The target is a bacterial acyl-CoA thioesterase.

Target sequence (residues named without a prefix): MSHSISASVRLKVPYYDVDLMQVVWNGNYLKYFEVARQALFRECGLDLRHYLEEKKYVFPVIRSMIKHVRPLRVDDDFVCTAVLKEAKVKIVLEFEIKRISDGQVCAKGRSEQAALLLPEMEMAFKIPEEIQKALSGDRRPNGS

Starting antibody Fv (heavy chain H:, light chain L:, each numbered sequentially): VH: EVQLVESGGGLVQPKGSLKLSCAASGFTFSNRIMNWVRQAPGKGLEWVARIGTKSQSYVTYYADSVKDRFTISRDDSQSMLYLQMNNLKTEDTAMYYCVRPNFDYWGQGTSVTVSS VL: DIQMTQSPASLSASVGETVTITCRASGNIAIFLAWFQQKQGKSPQLLVYNAKNLADGVPSRFSGSGSGTQYSLKINSLQPEDFGSYYCQHKEGNTVTFGGGTKLEIK

A model of the two together, with the target as the first chain:
């Protein structure tokens, strides 16, 4: 079987992302997930802004979840990995953040994106087929 | 099945030019980022160039060793990948491979020899 | 640029032996390392990605390890089909660098 579609990025915690305890403020994890999400789309050959401009689709995040396991602190280096879980009805991604210094999992996350048609802002029944194919790698029962 | 077939290799003198082609089949070529990788005789692998898709505005990236001399391009309607090689040097002598994004599928290669 | 140094360049071993191939990076490359196998006359094939994860269809006798600047590919109980060349690869962002390779030959 093939492995999951995923992408990873290396990031460093800046001073402005931490609170008084020098621990990353909870909301900043969503920014780290966003960087990994964009890397996943980029590696799949997708630029979703193209769909807004040409086909009047937007793909807002309609659900976000974060599980905090261990804190990240200022100047920590970490890897954020995005893994594709579904792309038919919604684009579902799961995220994992591991600190580089000790390999420990610091956070996990999940996001769900819907497809909306503009200007009416109507939710599409499913993700456009072209996007599904890009994210699935054109998987075939008999193809490699 | 996925197939990548390189062609256009040959013998060329230094400072000459050569254009390599890669015919792709068995997948939706227009949806995939593509790479060229080369291997000098008896040596290791060297990544050469990468080209994005139409939705990425066909953005290109090059190894420093070939920058400004090589141009990667693609024709999505014919499922063709190209490498235009100009101002060739003897160190460009290699087998050139056409490669899919995750380096999971490689062509058989086409041989380029740059020699006086 | 990150430089990748593989060792040994050549290795002789018998079927059934266990061998280890090493890749050293000039800087910390975290998980962004892969291993490829190239049999003579054939194109390279992916064995390990993200330093430690086996690609689909790769036998469990292969394993990757390491972090930071030092990485290893271990092959337990060598089989006849395992002889050939092995390459490490660093791929991070838009650039790709390969190691110099290790030729694994039958003793």
């Amino acid at each position: 079987m093939s492995h999951s579609i995923s992408a990873s990025v290396r990031l460093k915690v800046p001073y402005y992302d931490v609170d008084l305890m020098q621990v990353v403020w909870n909301g900043n994890y969503l920014k780290y997930f966003e960087v990994a999400r964009q890397a996943l789309f980029r590696e799949c050959g997708l630029d979703l802004r193209h769909y807004l401009e040409e086909k009047k689709y937007v793909f807002p995040v309609i659900r976000s979840m974060i599980k905090h396991v261990r804190p990240l602190r200022v100047d920590d280096d970490f890897v954020c990995t995005a893994v594709l879980k579904e792309a038919k009805v919604k684009i579902v991604l799961e995220f994992e953040i591991k600190r580089i210094s000790d390999g420990q999992v610091c956070a996990k996350g999940r996001s769900e994106q819907a497809a909306l048609l503009l200007p009416e802002m109507e939710m599409a029944f499913k993700i456009p087929e072209e996007i599904q194919k890009a994210l699935s790698g054109d998987r075939r029962p008999n193809g490699s | 099945e996925v197939q990548l077939v390189e062609s256009g290799g040959g013998l060329v003198q230094p400072k000459g030019s050569l254009k390599l082609s890669c015919a792709a089949s068995g997948f939706t070529f227009s949806n995939r980022i593509m790479n060229w990788v080369r291997q000098a005789p008896g040596k290791g692998l060297e990544w050469v160039a990468r080209i994005g898709t139409k939705s990425q505005s066909y953005v290109t990236y090059y190894a420093d060793s070939v920058k400004d001399r090589f141009t990667i391009s693609r024709d999505d309607s014919q499922s063709m990948l190209y490498l235009q090689m100009n101002n060739l040097k003897t160190e460009d002598t290699a087998m050139y491979y056409c490669v899919r994004p995750n380096f999971d599928y490689w062509g058989q290669g086409t041989s380029v020899t740059v020699s006086s | 640029d990150i430089q990748m140094t593989q060792s040994p360049a050549s290795l002789s071993a018998s079927v059934g032996e266990t061998v280890t191939i090493t890749c050293r990076a000039s800087g910390n490359i975290a998980i962004f390392l892969a291993w490829f196998q190239q049999k003579q006359g054939k194109s390279p094939q992916l064995l390990v990605y993200n330093a430690k994860n086996l690609a689909d269809g790769v036998p469990s006798r292969f394993s990757g390890s390491g972090s930071g600047t030092q990485y290893s590919l271990k092959i337990n109980s060598l089989q006849p089909e395992d002889f050939g060349s092995y390459y490490c690869q660093h791929k991070e962002g838009n650039t790709v660098t390969f190691g110099g390779g290790t030729k694994l030959e039958i003793k």

Every binding outcome here is computed from the interface of a predicted structure, and nothing is measured.

Trial 1. H:N31, in CDR-H1, only grazes the target's C44 and K133. How does H:N31→Y compare with the starting design, the first reference?

Prediction: Binding is improved, and this design becomes the reference. The tyrosine rests against E130, K133 and A134 on a target helix. Its large ring probably covers surface that the short asparagine cannot reach in this pose.

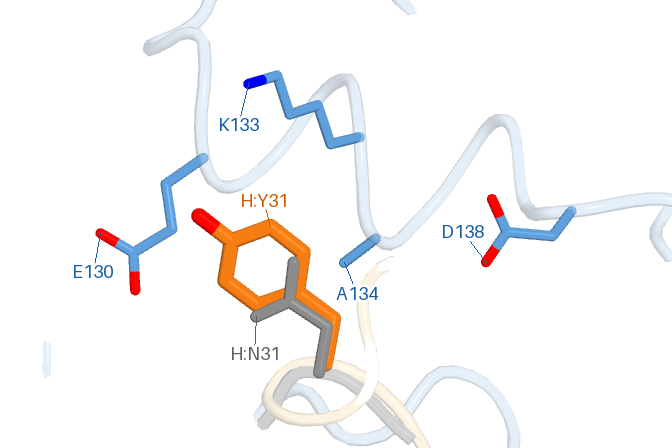
H:N31→Y near E130, K133, A134 and D138, with the old side chain gray, the new one orange and target residues blue. Each close-up shows one of several predicted models, with close polar atoms joined by dashes; the text follows the consensus of the predictions, so the two can differ.

Trial 2. H:R50, in CDR-H2, forms a salt bridge with the target's helical E43. What follows from H:R50→Y?

Prediction: Binding is essentially unchanged, so the reference stays. The tyrosine has no lasting contact with the target, which suggests that this particular salt bridge contributes little overall.

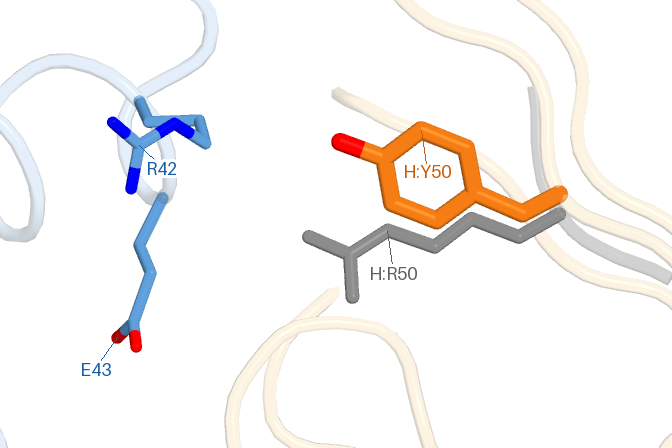
H:R50→Y with target R42 and E43.

Trial 3. H:Y105 in CDR-H3 leans on P141, while L:F32 in CDR-L1 lies across the strand residues S8, V9, R10 and V79. What do H:Y105→M and L:F32→L do together?

Prediction: Binding is greatly reduced, and neither replacement is kept. The antibody cannot be placed reliably, so its new contacts are unknown. Leucine may cover the strands less well than a flat aromatic ring, but the trial does not separate the two replacements.

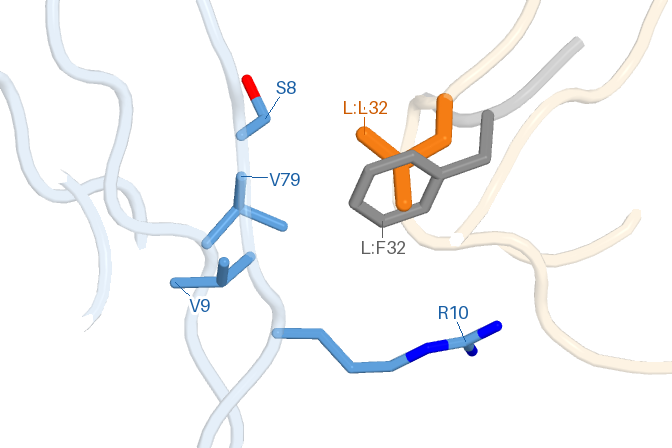
L:F32→L with target S8, V9, R10 and V79.

Trial 4. L:N28, in CDR-L1, hydrogen-bonds to R10 through its own backbone. Does lengthening the side chain by one carbon, L:N28→Q, matter?

Prediction: Binding is sharply reduced, with no dependable pose, and the reference stands. A backbone bond alone does not explain this. Asparagine may support the loop shape that presents the backbone to R10.

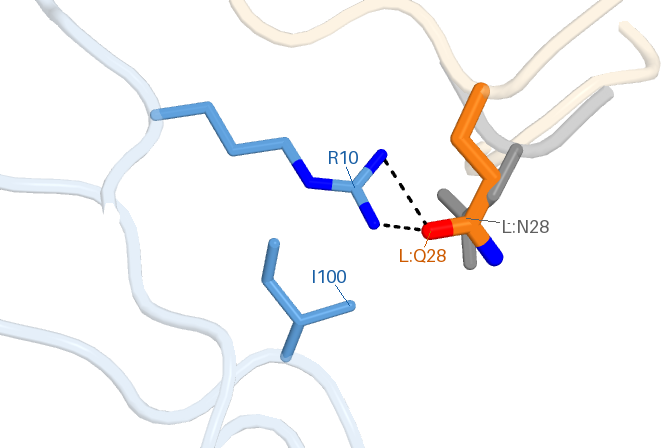
L:N28→Q with target R10 and I100.

Trial 5. L:L54 in CDR-L2 brushes the target's histidine H3, and L:K91 in CDR-L3 forms a salt bridge with E43. What is the effect of L:L54→N with L:K91→G?

Prediction: The pair reduces binding and is dropped. Neither new residue holds a target contact. The H:R32 salt bridge to D138 also disappears, as do the contacts of H:Y105 with P141 and L:D56 with N142. Losing the lysine's charge is a plausible cause, though either replacement could contribute.

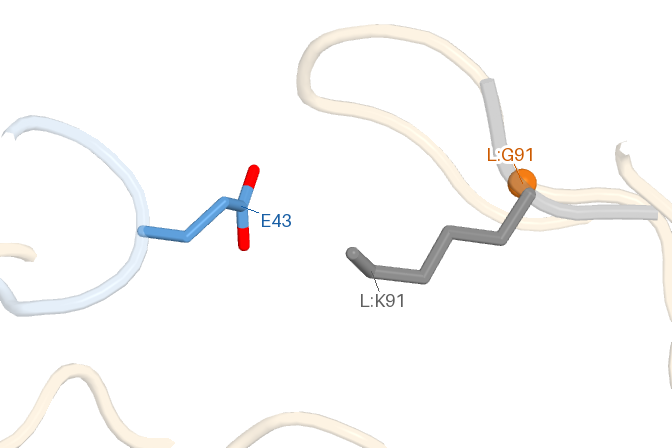
L:K91→G with target E43.

Trial 6. What if the same lysine, paired with E43 in the reference, is replaced alone by an aromatic residue, L:K91→Y?

Prediction: Binding is again reduced, so the lysine stays. Tyrosine finds no stable partner, and L:D56 trades N142 for S2. Since neither a tiny nor a bulky neutral residue engages E43, positive charge is probably what counts here.

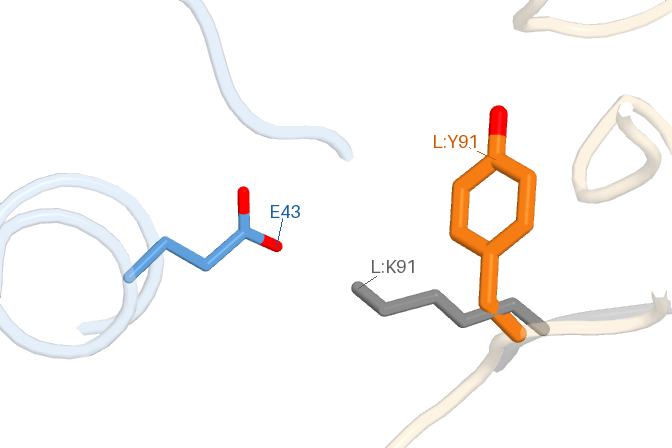
L:K91→Y with target E43.

Trial 7. H:D104, in CDR-H3, sits against R140 in the loop near the target's C terminus. How does the similarly sized but uncharged H:D104→N fare?

Prediction: Binding is about unchanged, and the reference is retained. The asparagine makes no persistent contact, so the touch on R140 appears dispensable.

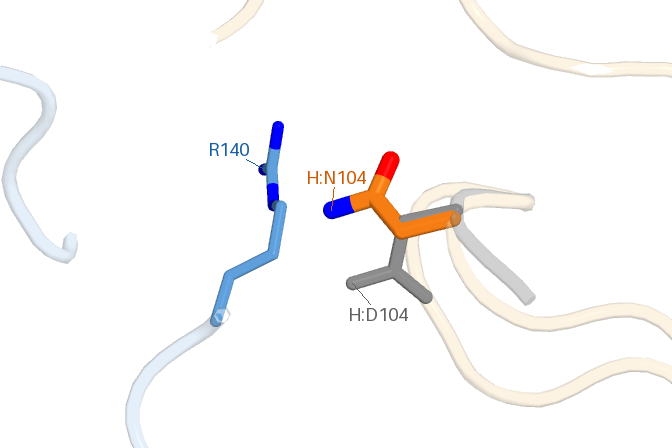
H:D104→N with target R140.

Trial 8. L:E92, in CDR-L3, makes a salt bridge with R10. What happens with L:E92→I?

Prediction: A large reduction in binding follows, and the glutamate is kept. No trustworthy pose emerges. Isoleucine can neither balance the arginine's charge nor accept its hydrogen bonds with its side chain, so the replacement probably removes an anchor on this strand.

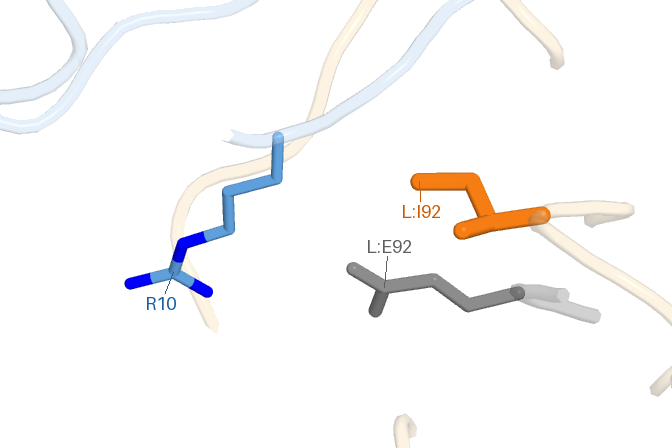
L:E92→I with target R10.

Trial 9. H:Y105 rests on the loop residue P141. What does H:Y105→L do on its own?

Prediction: It leaves binding effectively unchanged and is not adopted. Leucine still meets P141, although L:D56 loses N142. A nonpolar side chain seems sufficient against the proline. This hints that L:F32→L drove the loss in trial 3, though that trial put methionine here.

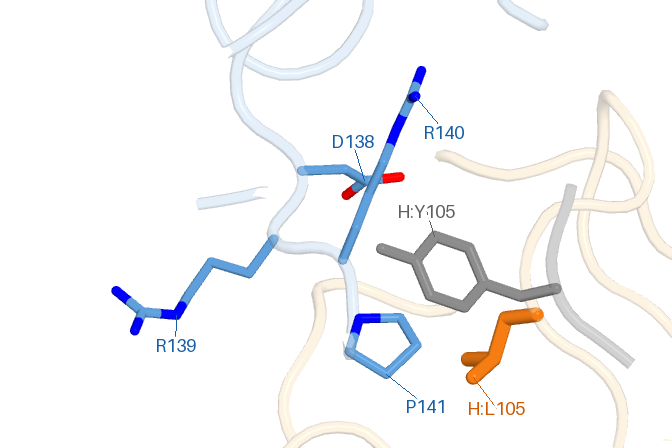
H:Y105→L with target D138, R139, R140 and P141.

Trial 10. H:Y31 covers E130, K133 and A134, L:F32 covers S8, V9, R10 and V79, and L:A55 in CDR-L2 has no regular contact. What comes of combining H:Y31→E, L:F32→M and L:A55→V?

Prediction: Binding is greatly reduced, and all three are discarded. H:E31 touches only E130, L:M32 keeps S8, V9 and R10 but loses V79, and L:V55 skims the target's M1 and H3. L:N50 gains a hydrogen bond to S6, while H:Y105 leaves P141 and L:D56 leaves N142. Repulsion between the two glutamates and poorer coverage of the strands are both plausible, but neither is isolated.

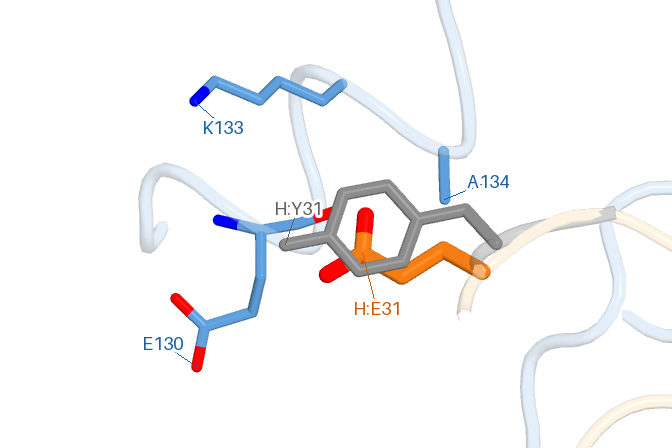
H:Y31→E with target E130, K133 and A134.

Trial 11. H:G52, in CDR-H2, has no consistent contact with the target. What is the result of H:G52→D?

Prediction: Improved binding makes this the new reference. The aspartate forms a salt bridge with the helical R42, and the pose shifts. H:Y31 gains a backbone-to-backbone hydrogen bond with G45, and H:R32 bonds to the backbone of G137. In exchange, H:Y31 no longer packs against E130, H:I33 leaves G45, and H:T53 loses its hydrogen bond to G45. The new charge pair probably drives the gain, and may also offset the repulsion from H:R50, now close to R42.

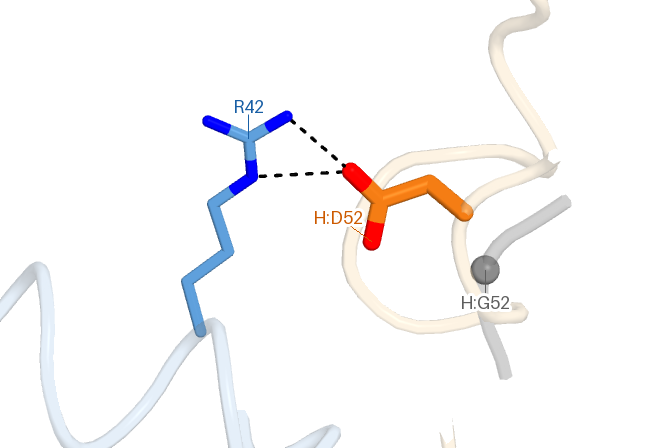
H:G52→D with target R42.

Trial 12. H:Y31 now hydrogen-bonds to G45 and E130 and rests on A134. H:D104 lies near the like-charged D138, and L:A51 in CDR-L2 has no settled contact. How do H:Y31→N, H:D104→A and L:A51→V fare together?

Prediction: Overall, binding is unchanged, and the reference holds. H:N31 keeps G45 and A134 but not E130, H:A104 meets P141, and L:V51 stays unengaged. H:Y105 gains a bond to the R140 backbone, while H:R32 loses G137. The tyrosine at heavy position 31 may matter less in the shifted pose, or relief of the repulsion at D138 may mask its loss.

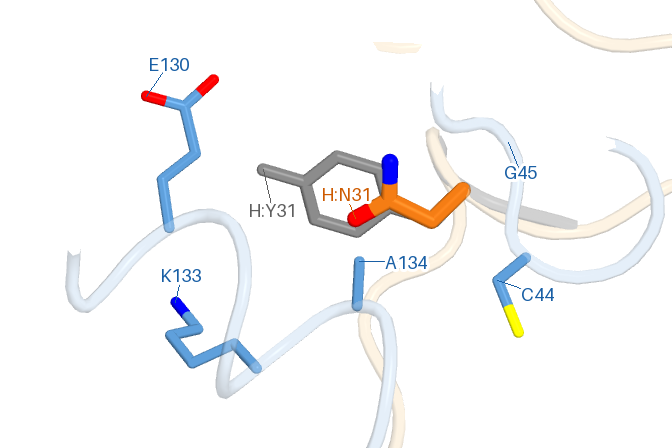
H:Y31→N with target C44, G45, E130, K133 and A134.

Trial 13. H:F27, in CDR-H1, lies against D138. What does a smaller, more polar ring, H:F27→H, bring?

Prediction: Binding remains about the same, as the contacts seem merely to be exchanged, and the reference is kept. Histidine meets K133, H:V2 takes up D138, and H:R32 gives up G137 for a bond to the S136 backbone.

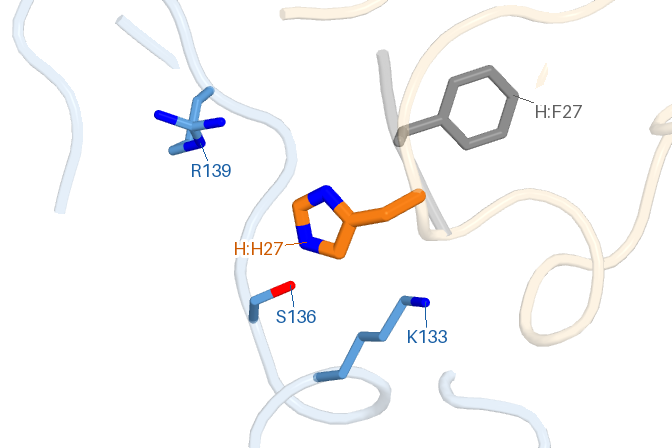
H:F27→H with target K133, S136 and R139, the old binder superimposed on the new pose.

Trial 14. H:N102, in CDR-H3, makes no sustained target contact. What happens with the longer, positively charged H:N102→K?

Prediction: There is no clear change in binding, so the reference stays. Lysine reaches the backbone of S6 with a hydrogen bond, but H:R32 loses its hold on G137. The gain and loss may cancel.

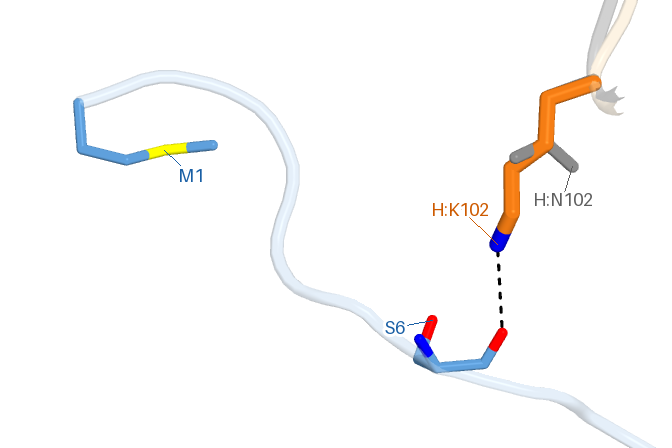
H:N102→K with target M1 and S6.

Trial 15. H:F27 touches D138, and H:P101 in CDR-H3 just reaches E43. What do H:F27→H and H:P101→N do as a pair?

Prediction: Together they improve binding, and both enter the reference. H:N101 hydrogen-bonds to E43, H:H27 has no firm contact, and H:R32 loses its bond to G137. Because H:F27→H alone made no difference, the gain probably depends on the asparagine, which can donate a hydrogen bond where proline cannot. Cooperation between the two remains possible.

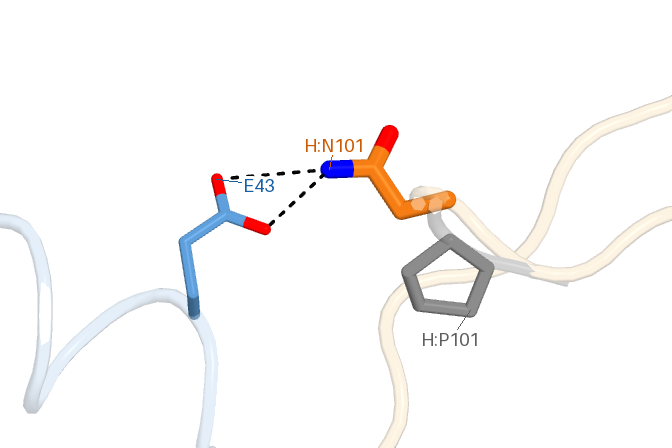
H:P101→N with target E43.

Trial 16. H:N102 now grazes E43, L:I29 in CDR-L1 grazes R10, and L:N94 in CDR-L3 has no stable partner. What is the outcome of H:N102→K, L:I29→A and L:N94→T?

Prediction: Binding is improved, and all three are carried forward. H:K102 bonds to the S6 backbone and lies against E43, L:A29 still only brushes R10, and L:T94 lightly meets R42. Framework residues join in: H:E1 touches P141, H:Y61 hydrogen-bonds to R42, and L:Y49 rests on the target's H3. Lysine may fit better beside H:N101, but it gave no gain alone in trial 14, so the light-chain replacements could equally be responsible.

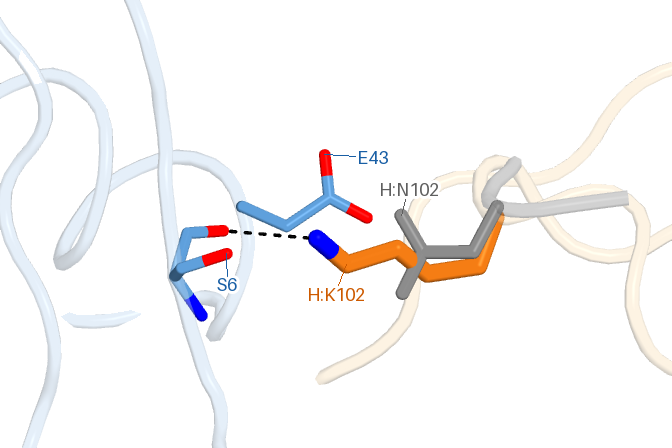
H:N102→K with target S6 and E43.

The design from trial 16 is the best overall, with predicted binding greatly improved over the start. It carries H:F27→H, H:N31→Y, H:G52→D, H:P101→N, H:N102→K, L:I29→A and L:N94→T.

Its sequence: VH: EVQLVESGGGLVQPKGSLKLSCAASGHTFSYRIMNWVRQAPGKGLEWVARIDTKSQSYVTYYADSVKDRFTISRDDSQSMLYLQMNNLKTEDTAMYYCVRNKFDYWGQGTSVTVSS VL: DIQMTQSPASLSASVGETVTITCRASGNAAIFLAWFQQKQGKSPQLLVYNAKNLADGVPSRFSGSGSGTQYSLKINSLQPEDFGSYYCQHKEGTTVTFGGGTKLEIK

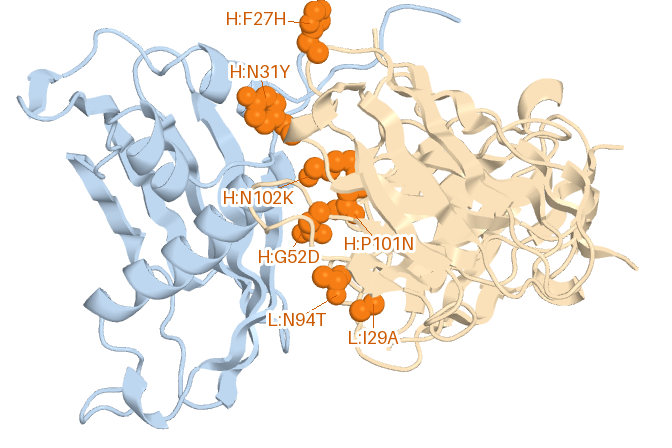
The whole final complex, with the target pale blue, the binder pale orange and side chains that differ from the start as orange spheres.

Against the target's strands around R10, the predictions favor an acidic side chain at L:E92, asparagine at L:N28 and probably an aromatic ring at L:F32, although that ring is only ever replaced in combination. At the helix bearing R42 and E43, they favor complementary polar groups: an acid at H:D52 and a hydrogen-bond donor at H:N101, perhaps helped by H:K102. Lysine is also preferred at L:K91, though its salt bridge is not among the final contacts. Near A134, the broad ring of H:Y31 helps, at least in the earlier pose, while the basic H:R32 and H:R100 pair with D138 in the final model.

The predictions argue against disturbing the partners of R10, even conservatively, against neutralizing L:K91, and possibly against placing an acid beside E130. H:R50, H:D104 and H:Y105 each tolerate the single replacement tried, so a modelled contact, even a salt bridge, need not be one that carries the interface.